The target is a bacterial TIGR02449 family protein.

Target sequence: MVENMVKQLEWRIEELIDLCNHLREENQFLREQNADLISERAKLIEQTELARSRVEGMITRLKSMEQAS

Starting minibinder: MTIQEQLEQFERLLREIARLARQIEELARERPPPPKTPRGVRRARRAQRRIAELVRELPALVEKAETALDDLQRKVAA

In silico complex, binder last:
């Protein structure tokens, strides 16, 4: 009886250790994924801002052409 | 092409860029808080991919608009 109860406790402890390892791995994965999402978002914002700057430049050129004519 | 036709082409390209920029802003405005679950990460990545697809279209449209404006400028100068 006591030996069986000890084996059950050992098995429960092993399950908890496995769960802790899984949660640690998932936490690290989420941190890496969040970092990637932030990095990619910054690139998308930069690309959008560049396009806006080029459009603003084109509008300025058009206005200059209107004034010159 | 006439100066008027080239101006109309340039305007069409700018309207298309503006429409695309509006779509990008709308999708970006709907972004939820940072995800805390794997399912949430997948949702956030899908939403960001949709934005990335639209952003990727910008360079080609801008280049076409720049070419149209260059052509217009040359015609006006002649």
């Amino acid at each position: 009886m006591v030996e069986n109860m000890v084996k059950q406790l050992e098995w429960r402890i092993e399950e908890l250790i496995d769960l802790c390892n899984h949660l640690r791995e998932e936490n690290q994965f989420l941190r890496e994924q969040n970092a990637d999402l932030i990095s990619e978002r910054a690139k998308l914002i930069e690309q959008t801002e560049l396009a806006r700057s080029r459009v603003e430049g084109m509008i300025t050129r058009l206005k200059s052409m209107e004034q010159a004519s | 092409m006439t100066i008027q036709e080239q101006l109309e082409q340039f305007e069409r390209l700018l309207r298309e860029i503006a429409r695309l920029a509006r779509q990008i802003e709308e999708l970006a405005r709907e972004r939820p808080p940072p995800p805390k679950t794997p399912r949430g990460v997948r949702r956030a990545r899908r939403a960001q991919r949709r934005i990335a697809e639209l952003v990727r279209e910008l360079p080609a449209l801008v280049e076409k608009a720049e070419t149209a404006l260059d052509d217009l400028q040359r015609k006006v100068a002649a």

All structures and binding outcomes here were computed, not measured.

The first candidate carried A28->F, P35->A and V55->I on the binder, and predicted affinity increased relative to the start. A28 had no steady contact, whereas F28 lay against target R41, L44 and I45 and made a backbone hydrogen bond to R41. A35 kept the backbone hydrogen bond to target N34, and I55 still met target L44 and Q47. Binder P33 also settled onto target L37, I38 and R41. The added nonpolar contact probably helped, though no edit was isolated. This became the running best.

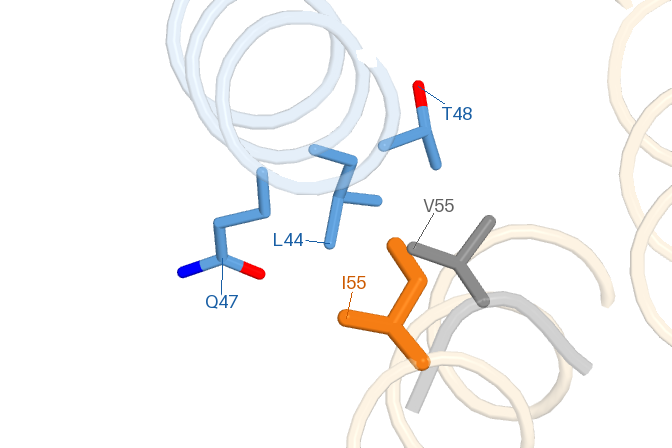
V55->I beside target L44, Q47 and T48, with the old side chain gray, the new one orange and target residues blue. Dashes in these pictures mark polar contacts in a single prediction; a bond that most other predictions lack is treated as absent in the text.

Compared with the running best, the binder carrying E16->Q, F28->L and P59->I showed essentially no change in predicted affinity and was not kept. L28 retained the backbone bond and target I45 but lost the packing against R41 and L44, suggesting the ring was dispensable. Binder position 16 stayed off the interface, and I59 only grazed target R54.

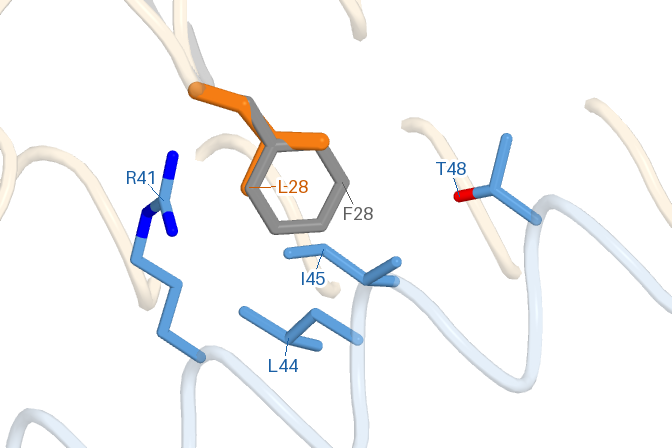
F28->L beside target R41, L44, I45 and T48.

The K36->E, I55->M and A65->L candidate was predicted to bind far worse than the running best. In the binder's second helix, I55 had met target L44 and Q47, and A65 had met target M58, while loop residue K36 had brushed target L30. Longer side chains may have crowded the helix face, but the complex could not be modelled reliably.

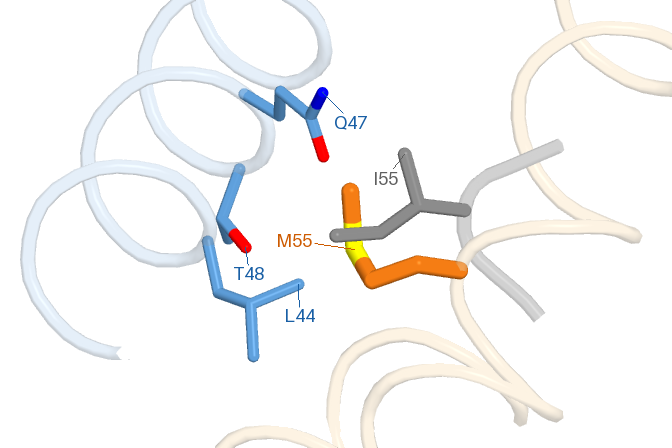
I55->M beside target L44, Q47 and T48.

A52->D, V62->A and L69->F seemed to hurt predicted binding badly. Binder A52 had sat lightly against target L44, V62 against R54, and L69 against M58 and R61. No dependable placement emerged, so a charge beside leucine, lost valine packing and an oversized ring are only possible explanations.

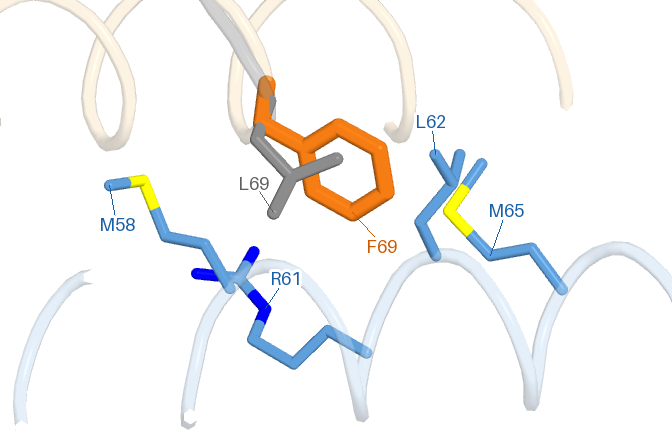
L69->F overlaid on the earlier design's pose, with target M58, R61, L62 and M65.

The predicted affinity of the A21->L, E25->D and P38->R candidate came out ahead of the running best. In the binder's first helix, previously unengaged positions reached the target: D25 formed a salt bridge with R52, and L21 brushed T48 and R52. Binder R38 kept proline's contacts with target E26 and F29 and added a salt bridge to E26. Complementary charges plausibly drove the gain, and all three edits were carried forward.

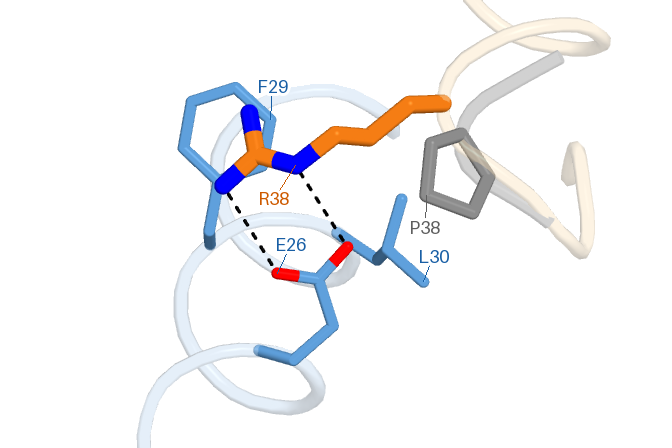
P38->R beside target E26, F29 and L30.

For R31->Q, P59->Q and E63->D, the predicted call was no real effect on binding. Binder D63 turned a glancing contact with target R54 into a salt bridge, Q59 grazed the same arginine, and Q31 stayed free. Binder E66 already paired with that arginine, so another acid may have had little to add. The running best stood.

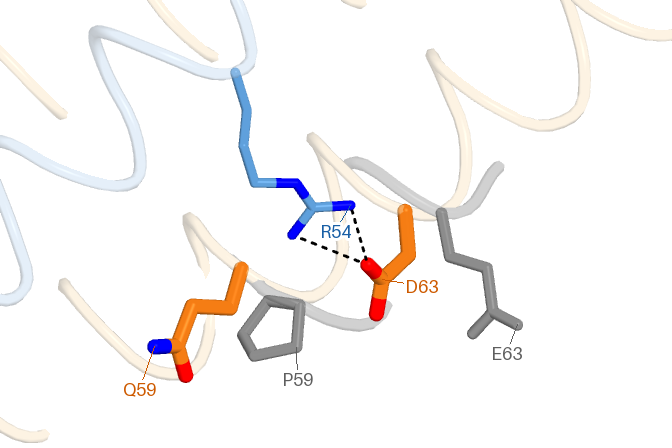
E63->D and P59->Q beside target R54.

With R19->A, E26->R and A44->T on the binder, predicted affinity roughly matched the running best, which stayed in place. Binder positions 19 and 26 had no steady target contact before or after. T44 rested on target L37 as alanine had, so the site apparently accepted a slightly larger side chain without rewarding it.

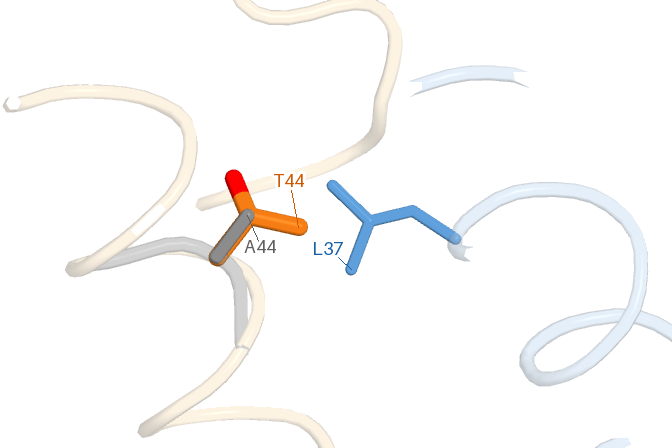
A44->T beside target L37.

Compared with the running best, the binder carrying K36->R, I51->F and D70->R showed a loss of predicted affinity. R36 still skimmed target L30 and F51 still met target L44, but R70 gave up the salt bridge to target R61. Binder P33 also lost its packing. Replacing an acid with a base next to an arginine is a reasonable suspect, though it was not tested alone.

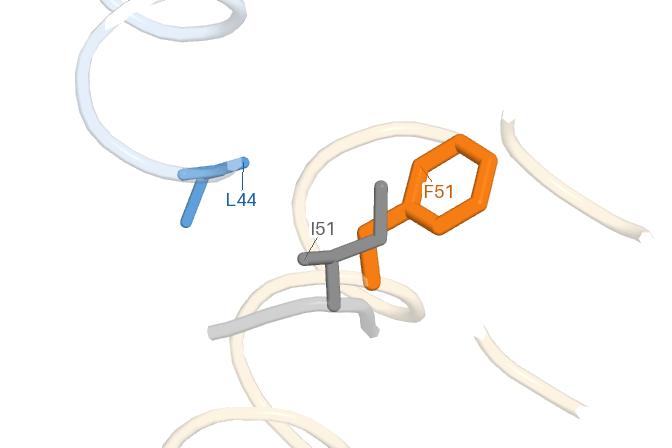
I51->F beside target L44.

The F28->S, L58->R and L69->K candidate was judged far worse than the running best in predicted binding. Binder F28 had covered target R41, L44 and I45, L58 had met A51, and L69 had nestled among M58, R61 and L62. The new arrangement was too uncertain to read, but burying charges on this largely nonpolar surface would be expected to cost heavily.

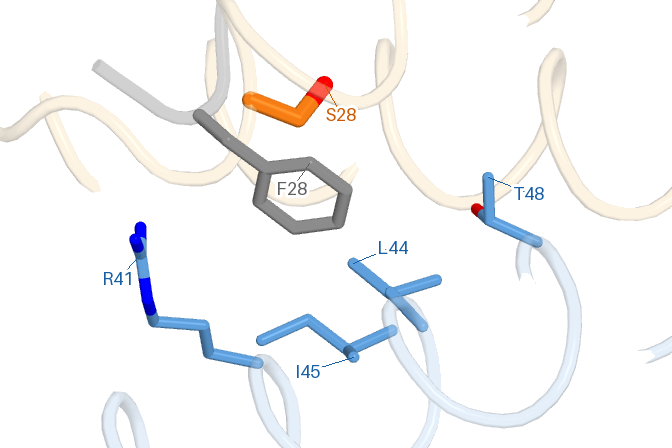
F28->S overlaid on the earlier design's pose, with target R41, L44, I45 and T48.

K36->G, A44->S and I55->F appeared to damage predicted binding severely. Binder G36 and S44 kept their predecessors' contacts, while F55 shifted from target L44 and Q47 to Q47 and T48. Binder P33 left target L37 and I38, and binder R31 approached the like-charged target R41. Alongside the earlier methionine candidate, this suggests limited room at position 55.

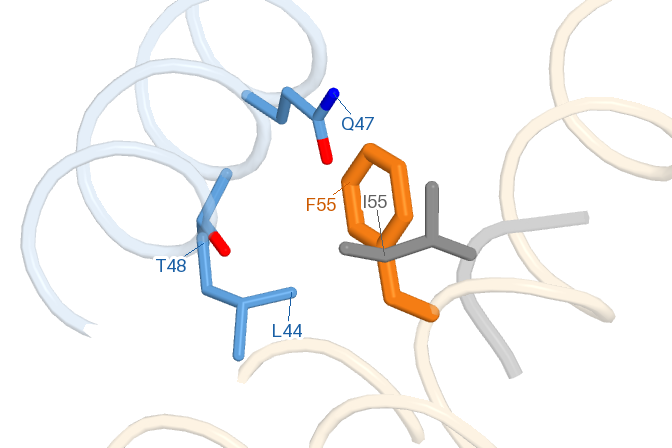
I55->F beside target L44, Q47 and T48.

The computed affinity of the L7->E, A35->H and Q73->Y candidate came out about even with the running best, so it was not adopted. Binder E7 lost target L62, and Y73 lost the hydrogen bond to target R61 while staying against M65. H35 preserved the backbone bond to target N34. The lost contacts, both near the binder's termini, seem to have mattered little.

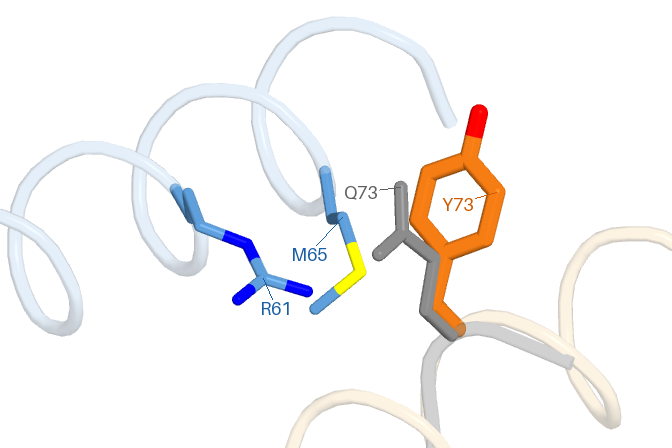
Q73->Y beside target R61 and M65.

Next came F28->T, P33->D and I55->V, predicted to do little to binding. Binder T28 kept only the backbone bond to target R41, D33 lost proline's packing, and V55 held target L44 and Q47. New contacts may have compensated: binder I24, P32 and A52 met target T48, R41 and L44, respectively. The running best was unchanged.

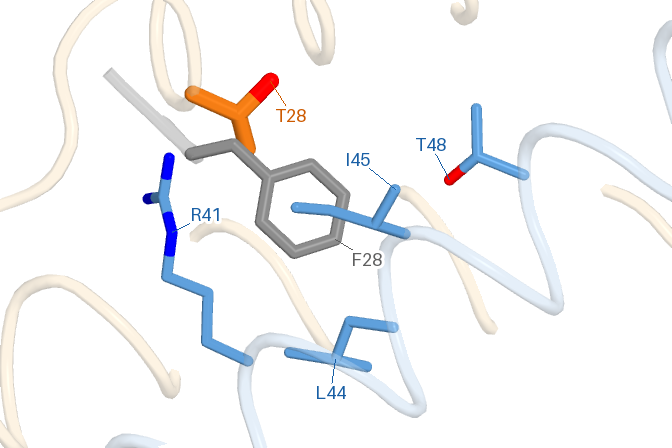
F28->T beside target R41, L44, I45 and T48.

With F28->L, A44->T and E66->G, modelled affinity was about level with the running best, and the edits were dropped. Binder L28 kept target R41 and I45 but not L44, and T44 stayed on target L37. G66 lost the salt bridge to target R54 and most contact with M58, suggesting that this bridge was not essential.

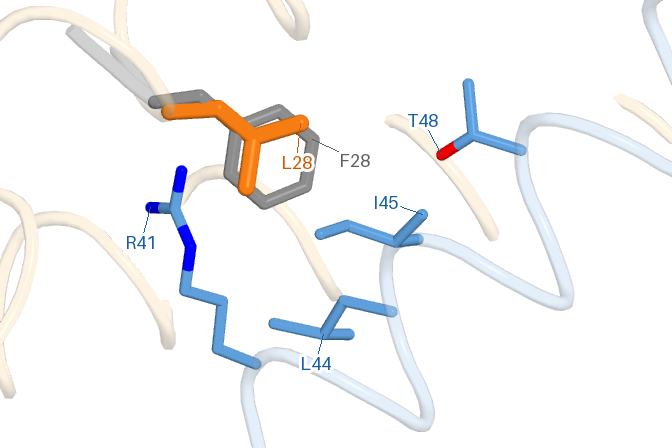
F28->L beside target R41, L44, I45 and T48.

Against the running best, the binder carrying F28->E, R38->M and A65->I lost predicted affinity. E28 gained a salt bridge to target R41 but gave up the backbone bond and the contacts with L44 and I45. M38 lay against target F29 and L30 without the E26 bridge. I65 still met target M58, although binder F10 no longer did. The new charge pair apparently could not repay these losses.

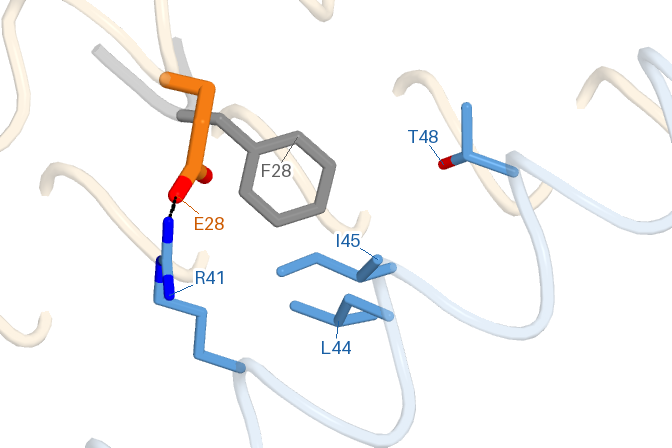
F28->E beside target R41, L44, I45 and T48.

The K36->Y, A65->P and D70->I candidate had far worse predicted binding than the running best. Binder Y36 remained marginal at target L30, P65 scarcely reached target M58, and I70 replaced the salt bridge to target R61 with simple packing. Proline may have distorted the second helix, which would fit binder I51 and V76 losing target L44 and M65.

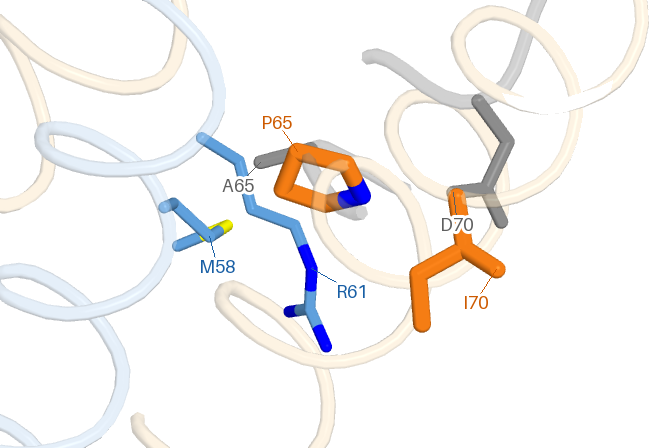
D70->I and A65->P beside target M58 and R61.

A35->I, E63->R and V76->Y seemed to weaken predicted binding. Binder I35 leaned on target N34 and L37 but lost the backbone bond that proline, alanine and histidine had all kept, and binder P33 left target L37 and I38. The branched side chain may have shifted the loop. Binder R63 remained at the edge of target R54, and Y76 still met target M65.

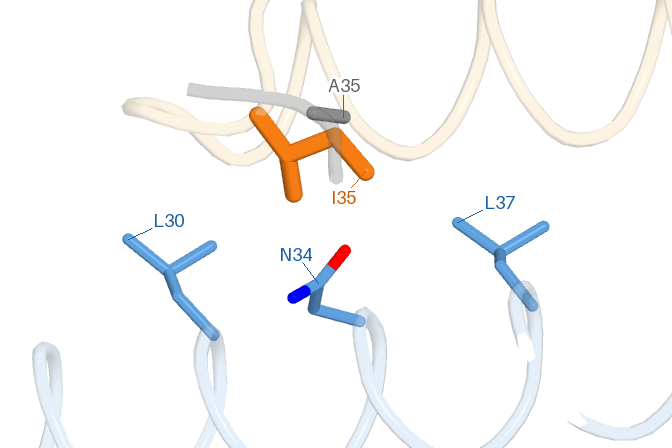
A35->I beside target L30, N34 and L37.

The best design overall was the fifth candidate, combining A21->L, E25->D, A28->F, P35->A, P38->R and V55->I. It was predicted to bind far better than the start, with a confidently modelled interface.

Final sequence: MTIQEQLEQFERLLREIARLLRQIDELFRERPPPAKTRRGVRRARRAQRRIAELIRELPALVEKAETALDDLQRKVAA

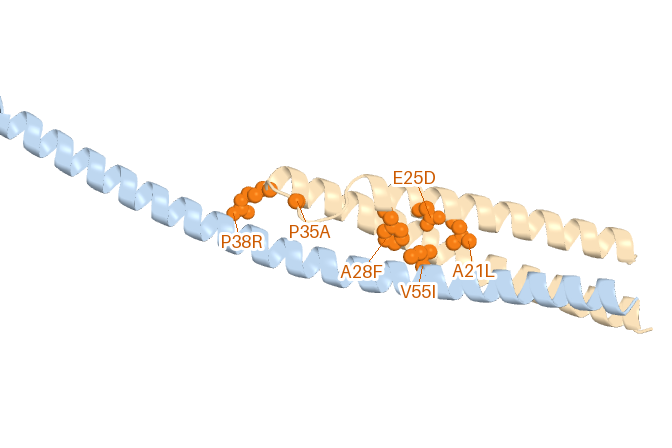
The final complex, with the target pale blue, the binder pale orange and side chains that differ from the start as orange spheres.

The predictions favor a binder that lays modestly sized nonpolar side chains along the target's helix: isoleucine or valine at 55 against target L44 and Q47, leucine at 58 against A51, alanine at 65 against M58, and leucine at 69 against M58, R61 and L62. They also favor backbone hydrogen bonds from binder positions 28 and 35 to target R41 and N34. Phenylalanine at 28 gave the broadest packing, though leucine and threonine were tolerated.

Around that core, they favor binder D25, R38 and D70 opposite target R52, E26 and R61, while salt bridges to target R54 seemed optional. Because the edits came in groups, the cautions are inferences: avoid extra bulk at binder positions 55, 65 and 69, charges at 52, 58 and 69, proline at 65, and removing the acid at 70.